FliT is a small chaperone of the bacterial flagellar system, and the version targeted here came from the Nitrosomonadaceae. The site was a helical surface where nonpolar and aromatic side chains lay among charged ones. The starting design was a 63-residue minibinder with two helices.

Target sequence: MMMTSAENLAVFQSLSDLTGEMREAAQGSEWDRLAGLERRCAALVAQLESAEAVRLPQDMQRQKVELIHKILADDAAIREYTEPWIRQVQALLGTASRSRCVRQAYESGAWNF

Starting binder sequence: MSKKEEREAFRRRFKQILKELEELIENPDDPNAKIYKQLLKQVVALLGIANRFDRLVIIQRNS

Modelled complex:
């Protein structure tokens, strides 16, 4: 697959926009929204992986690098915002193994949904 | 810990949670199976996020 320089940069712009939305969703504990956004990001990454490398003009390459830096920063923030939720899931699974009380924890609202 | 090591630790943690949820779902009589399936969906999505960084670095190097 060959992409034009403009198409390649446009895919990175879309990834940057979606990753920003994912950061907002993670910050607000909107996990279903985050899951939908991630599926859209995965499709764009797959598109880039199936395409041959594209050399970009200098100005477009600079823009692409800036977009990648933003994506990586937002990705790190997403991981930080998901940490409390992960701890809650791990606690629930430990409780389920010991006492089989997962339904009680879920019904009390301890798990985000 | 480096950014790469943080991502690997995050990924390992999610893979362990996935394994535990998959084992719990294998019991179709478990009254909580619906909850576990819903959690599994969300964990899979979050694991996908952890994997993107390495793929983007590879794509950038090839451009």
């Amino acid at each position: 697959m060959m992409m034009t320089s403009a198409e390649n940069l446009a895919v990175f712009q879309s990834l940057s926009d979606l990753t920003g939305e994912m950061r907002e969703a993670a910050q607000g504990s909107e996990w279903d929204r985050l899951a939908g956004l991630e599926r859209r990001c995965a499709a764009l990454v797959a598109q880039l992986e199936s395409a041959e490398a594209v050399r970009l003009p200098q100005d477009m390459q600079r823009q692409k690098v800036e977009l990648i830096h933003k994506i990586l920063a937002d990705d790190a923030a997403i991981r930080e915002y998901t940490e409390p939720w992960i701890r809650q899931v791990q606690a629930l699974l430990g409780t389920a193994s010991r006492s089989r009380c997962v339904r009680q924890a879920y019904e009390s609202g301890a798990w985000n949904f | 810990m480096s950014k790469k090591e943080e991502r690997e630790a995050f990924r390992r943690r999610f893979k362990q949670i996935l394994k535990e949820l998959e084992e719990l779902i294998e019991n179709p009589d478990d009254p909580n199976a619906k909850i576990y399936k819903q959690l599994l969906k969300q964990v899979v999505a979050l694991l996908g996020i952890a994997n993107r960084f390495d793929r983007l670095v590879i794509i950038q190097r090839n451009s």

All structures and outcomes here were computed, so they are predictions of binding rather than measurements. A script chose the mutations, always in the binder, and each step was compared with the current lead, the best design up to that point.

The first step was Leu56Tyr, and the variant was predicted to bind about as well as the starting design. On the second helix, Leu56 had only grazed the target's Phe12, Leu15, Val45 and Ile71. The tyrosine settled against the target's Ile71 and Leu72, so there seemed to be room for a ring, but the mutation brought no advantage and was left behind.

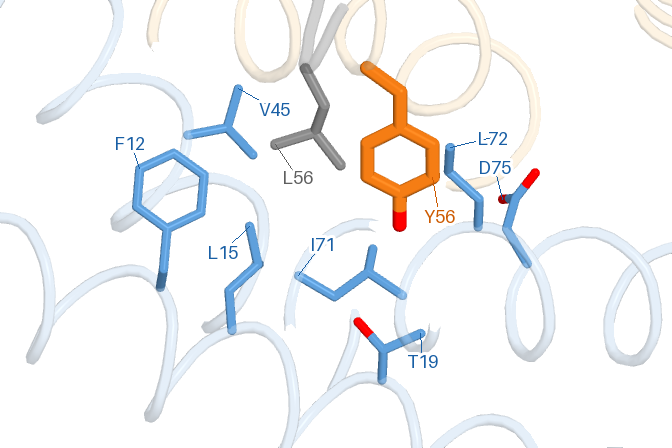
Leu56Tyr near the target's Leu15, Ile71 and Leu72, with the old side chain in gray, the new one in orange and target residues in blue. Here and below, any dashes link polar atoms that lie close in one sampled model; the discussion ignores those that don't recur across predictions.

Swapped into the current lead, Leu21Gln + Ile59Leu impaired predicted binding. Leu21, on the first helix, had rested on the target's Leu93, and Ile59, on the second, on its Leu48 and Glu49. The variant could not be placed reliably on the target. Making a nonpolar contact polar was a plausible cause, though the reshaped side chain at 59 could also have mattered.

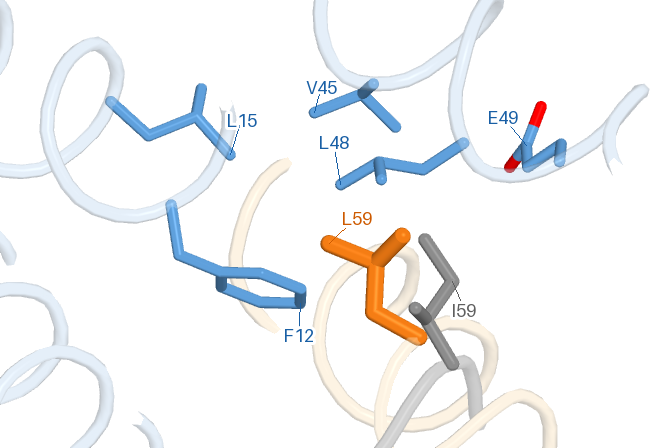
Ile59Leu beside the target's Val45, Leu48 and Glu49.

With Glu6Gln in the first helix, predicted affinity rose, and this variant became the current lead. Neither side chain made lasting contact with the target. Elsewhere, Leu24 reached the target's Arg98 and Asn32 hydrogen-bonded to its Ser99, while Phe10 and Arg13 left its Ile86. Removing a negative charge may have acted indirectly, but the contacts did not show how.

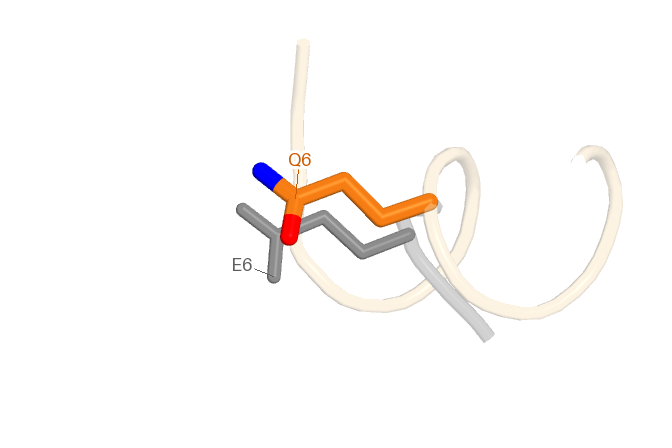
Glu6Gln, with no target residue near enough to draw.

Tyr36Asp + Phe53Tyr loosened the modelled grip. Both positions lay on the second helix, Tyr36 against the target's Leu93 and Val102, and Phe53 against its Leu72. No dependable binding arrangement emerged for the variant. A carboxylate and a hydroxyl are both costly to bury against nonpolar groups, so either could have been responsible.

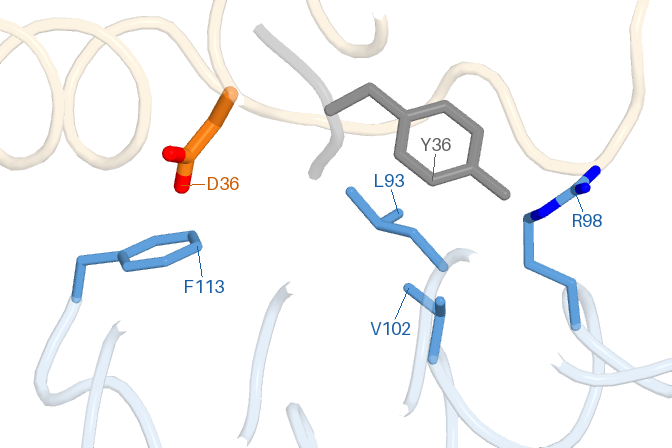
Tyr36Asp near the target's Leu93, Arg98 and Val102, with the variant overlaid on the earlier design's pose.

The Leu24Val variant was predicted to associate less readily than the current lead. Leu24, on the first helix, had leaned on the target's Arg98, and with valine the binder's placement became uncertain. Valine is shorter and less comfortable in a helix, so lost reach or a less stable helix could explain it.

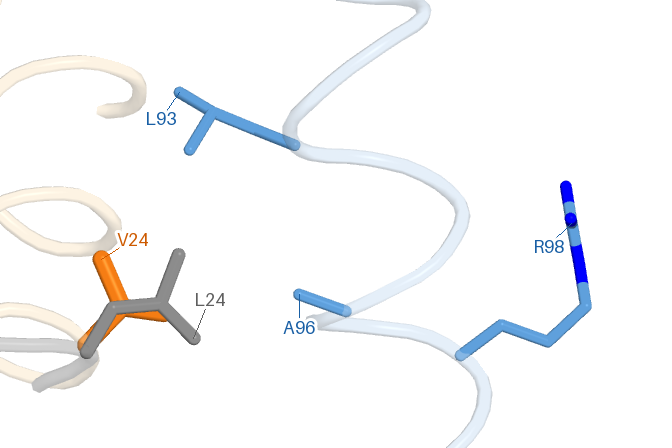
Leu24Val beside the target's Leu93, Ala96 and Arg98.

The next step, Leu39Val + Arg52Ala + Arg55Lys, gave an equivalent binder in the prediction and was not kept. Along the second helix, Val39 held on to the target's Trp85 and traded its Trp111 and Phe113 for Val89. Ala52 gave up the arginine's salt bridge to the target's Asp75, while Lys55 formed one with its Glu49. The binder shifted and its Arg7 took over Asp75, so gains may have offset losses.

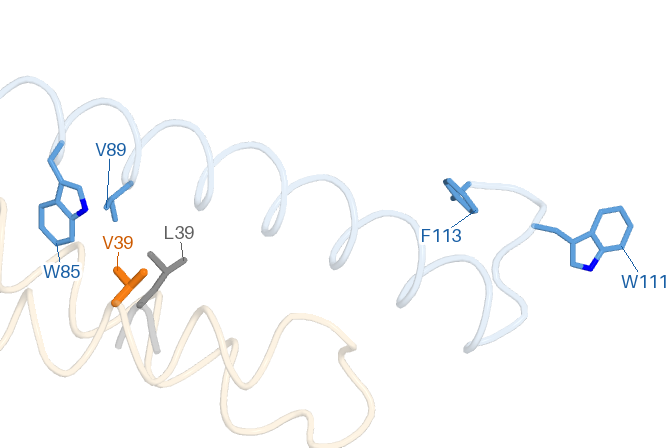
Leu39Val among the target's Trp85, Val89, Trp111 and Phe113.

Arg13Trp + Leu46Ser sharply impaired predicted binding. Arg13, on the first helix, had formed a salt bridge with the target's Glu83, and Leu46, on the second, had nestled against its Leu34, Thr82 and Trp85. The variant had no convincing position on the target. Tryptophan cannot supply the charge, nor serine the nonpolar bulk, but the two effects could not be separated.

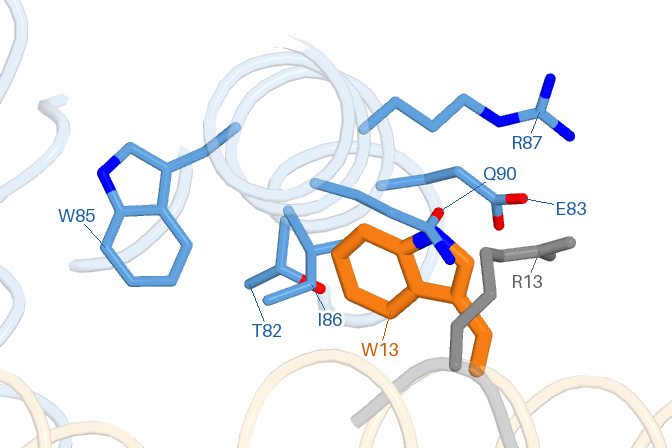
Arg13Trp near the target's Glu83, Arg87 and Gln90, with the variant overlaid on the earlier design's pose.

When Gln16Ile went into the first helix, predicted affinity fell. The glutamine had only brushed the target's Gln90, and isoleucine found no consistent partner. Leu24 also lost the target's Arg98, and Ile35 its Trp111. A polar side chain may simply have suited this edge of the interface better.

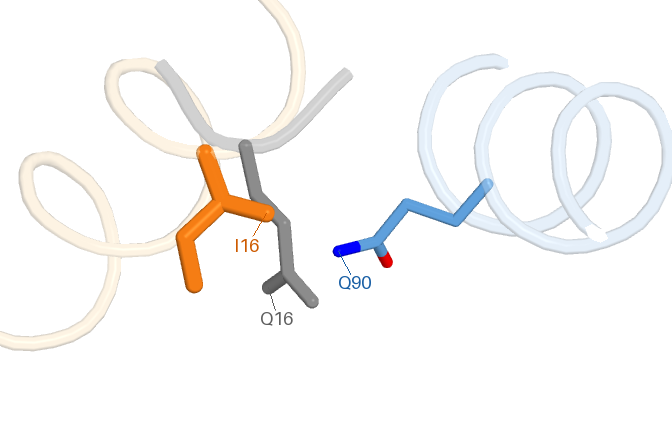
Gln16Ile beside the target's Gln90.

Gln42Asn tightened the computed grip and was carried forward. On the second helix, Gln42 had lain against the target's Trp31, Trp85 and Phe113. Asparagine, one carbon shorter, kept the tryptophans and let go of Phe113, while the binder's Asn32 gained a hydrogen bond to the target's Arg103. The smaller amide may have fitted better, though the contacts gave no clear reason.

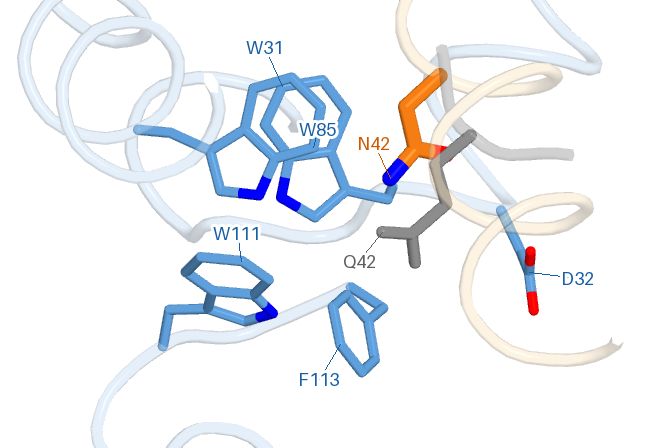
Gln42Asn among the target's Trp31, Trp85 and Phe113.

The Gln38Arg variant was expected to associate far less readily than the current lead. Gln38, on the second helix, had hydrogen-bonded to the target's Asp32 and touched its Phe113. Arginine might have seemed a natural partner for the aspartate, but it bonded to the backbone of Phe113 instead. The binder's Pro31 and Asn32 also lost their hydrogen bonds to the target's Arg103, suggesting that the longer, charged side chain disturbed this end of the interface.

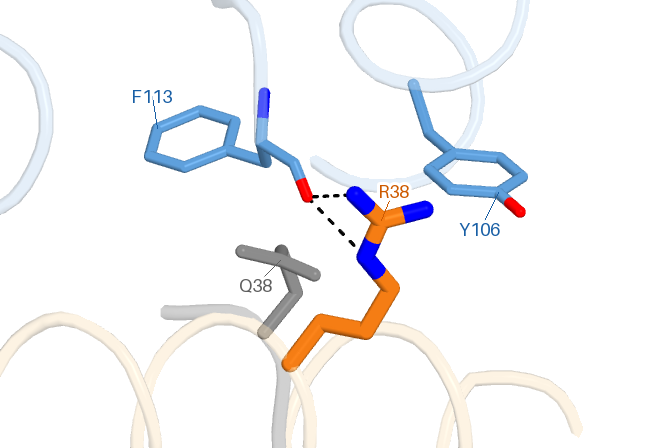
Gln38Arg near the target's Tyr106 and Phe113, with the old binder overlaid on the new pose.

Asn42Asp + Leu56Phe made a much weaker predicted binder. Asn42 had sat against the target's Trp31 and Trp85, with Leu56 loosely touching the nonpolar patch around its Leu15 and Ile71. The variant's placement was unreliable. Since tyrosine had been tolerated at 56, suspicion fell more on a negative charge beside the tryptophans and the target's Asp32, although neither mutation was tried alone.

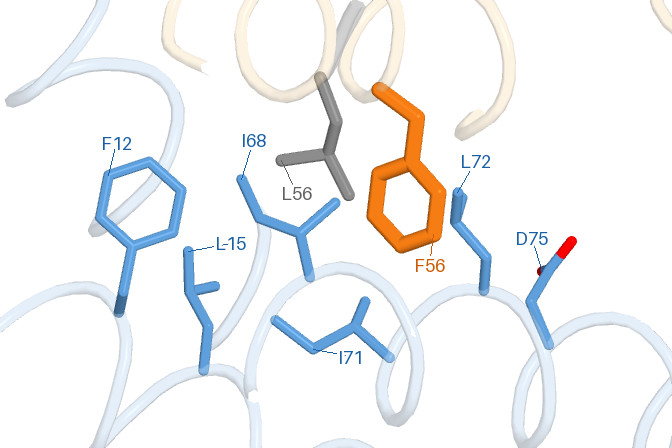
Leu56Phe among the target's Phe12, Leu15, Ile68, Ile71 and Leu72.

Introducing Arg7Lys + Phe10Asp greatly boosted predicted binding, and the pair joined the current lead. On the first helix, Arg7 had skimmed the target's Arg79 and Phe10 had lain against it. Now Lys7 formed a salt bridge with the target's Asp75, and Asp10 formed one with its Arg79. Matching these neighboring charges probably outweighed Asp10's closeness to the target's Glu83, but the credit belonged to the pair.

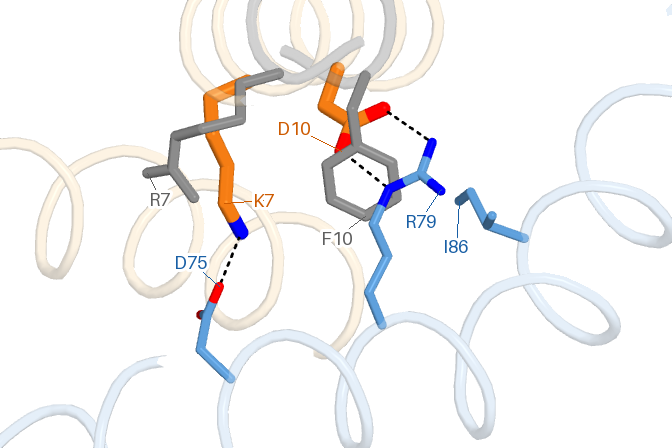
Arg7Lys + Phe10Asp near the target's Asp75, Arg79 and Ile86.

With Lys3Leu + Asn32Met + Asn42Lys, predicted affinity held, and the current lead stayed. Leu3, on the first helix, leaned on the target's Leu72, which the lysine had hardly reached. In the loop, Met32 lost the asparagine's hydrogen bonds to the target's Ser99 and Arg103. Lys42 stayed against the target's Trp31 and Trp85, so a long, positive side chain could apparently be accommodated there.

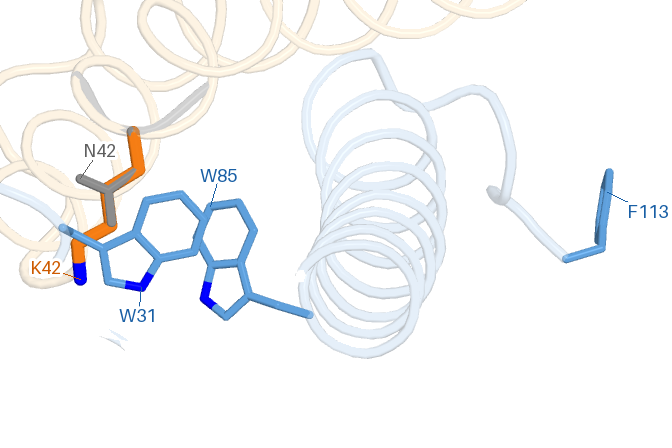
Asn42Lys beside the target's Trp31, Trp85 and Phe113.

Arg13Glu + Leu21Asp severely loosened the predicted grip, leaving no trustworthy arrangement of the complex. Arg13 had been paired with the target's Glu83, though also near its Arg79 and Arg87, and Leu21 had covered its Leu93. Glutamate would face a like charge at Glu83, and aspartate would put a charge against a nonpolar surface. Either could have done the damage.

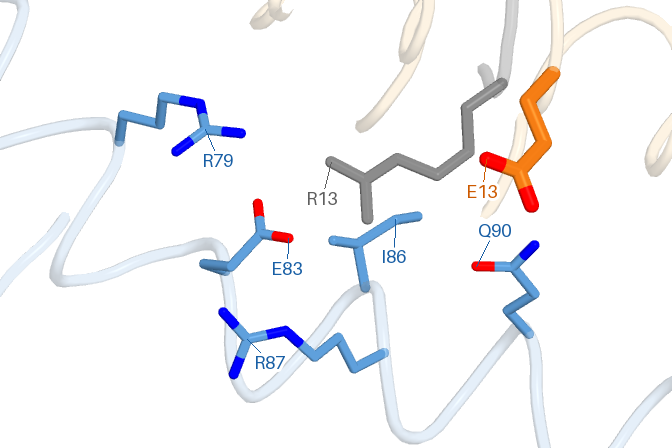
Arg13Glu near the target's Arg79, Glu83 and Arg87, with the variant overlaid on the earlier design's pose.

The Ala45Ile variant was predicted to associate as readily as the current lead and was set aside. On the second helix, alanine had touched the target's Ala35, and isoleucine reached its Leu34 as well. The extra bulk fitted without any evident benefit.

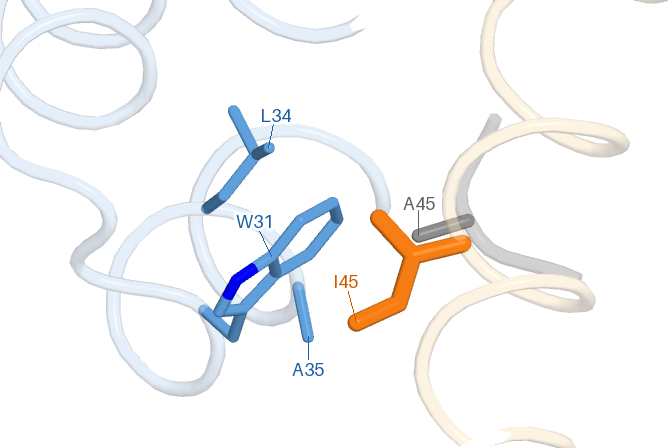
Ala45Ile beside the target's Trp31, Leu34 and Ala35.

Gln60Ile likewise gave an equivalent binder in the prediction and was not adopted. Both side chains lay against the target's Ile68, near the end of the binder's second helix. Isoleucine looked the better chemical match, but Asp10 lost its salt bridge to the target's Arg79, which may have cancelled any local gain.

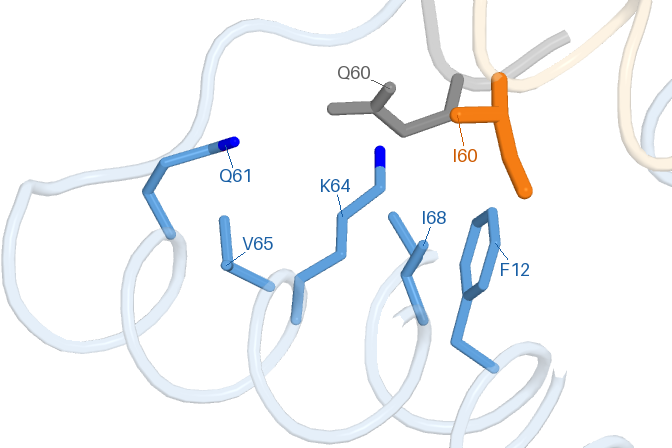
Gln60Ile near the target's Lys64, Val65 and Ile68.

Swapped into the second helix, Arg52Val + Asp54Ile + Leu56Ile boosted predicted binding and gave a new current lead. Arg52 had by then been forming a salt bridge with the target's Glu38, whereas Val52 fitted against that residue, Cys41 and Ala42. Ile56 kept the target's Leu15 and Ile71 and exchanged its Phe12 for Val45. Position 54 had no regular target contact before or after. Compact, branched side chains may have suited this surface, but no single mutation could be credited.

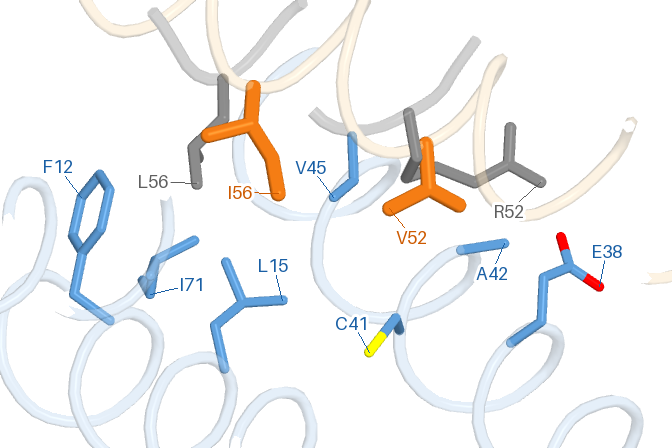
Arg52Val + Leu56Ile among the target's Leu15, Glu38, Cys41, Ala42, Val45 and Ile71.

When Gln60Ile + Ser63Met went in, predicted affinity was about unchanged, so the pair was dropped. Ile60 added the target's Leu72 to its contact with Ile68. At the binder's tip, Met63 lay along the target's Lys64 and Ile68, where serine had only grazed Lys64. Meanwhile Val52 lost the target's Cys41 and Phe53 its Ile71, so packing seemed to have moved more than grown.

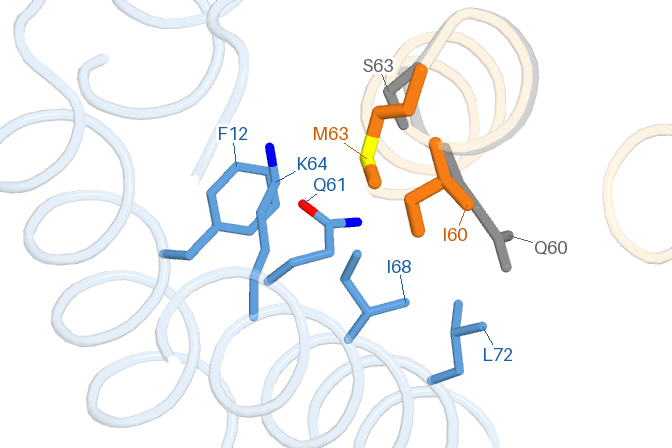
Gln60Ile + Ser63Met near the target's Lys64, Ile68 and Leu72.

The best design overall carried Glu6Gln + Arg7Lys + Phe10Asp + Gln42Asn + Arg52Val + Asp54Ile + Leu56Ile. It was predicted to bind far better than the start, with a confidently modelled interface.

Final binder sequence: MSKKEQKEADRRRFKQILKELEELIENPDDPNAKIYKQLLKNVVALLGIANVFIRIVIIQRNS

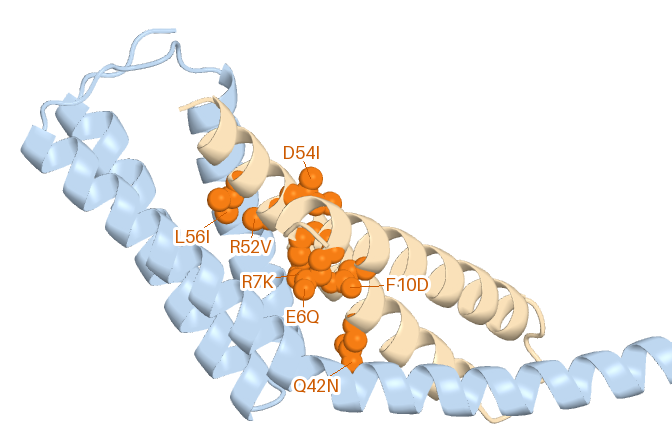
The whole final complex, with the target in pale blue, the binder in pale orange and side chains that differ from the start as orange spheres.

On the binder's first helix, the predictions favored matching the target's charges: lysines at 3 and 7 for Asp75, aspartate at 10 for Arg79, arginine at 13 for Glu83 and glutamate at 23 for Arg100. The one large gain came from changing 7 and 10 together. Alongside these, the binder's Phe14, Ile17, Leu21 and Leu24 covered the nonpolar stretch from the target's Ile86 to Ala96. Neutral glutamine was preferred to glutamate at 6.

On the second helix, the predictions favored mostly nonpolar packing. The binder's Leu39, Val43 and Leu46 gathered around the target's Trp85, with a small amide at 42 against Trp31 and Trp85. Further along, Ile49, Val52, Phe53, Ile56 and Ile59 covered the surface that included the target's Leu15, Met22, Cys41, Val45, Leu48 and Ile71, and the binder's Arg55 paired with the target's Glu49.

The clearest things to avoid were valine at 24, isoleucine at 16 and especially arginine at 38, each of which lowered predicted binding on its own. Replacing Arg13, putting polar groups at 21, 36, 46 or 53, and placing aspartate at 42 also looked unfavorable, although these were only seen in combinations. Extra nonpolar surface at 45, 60 or 63 was tolerated but brought no predicted gain.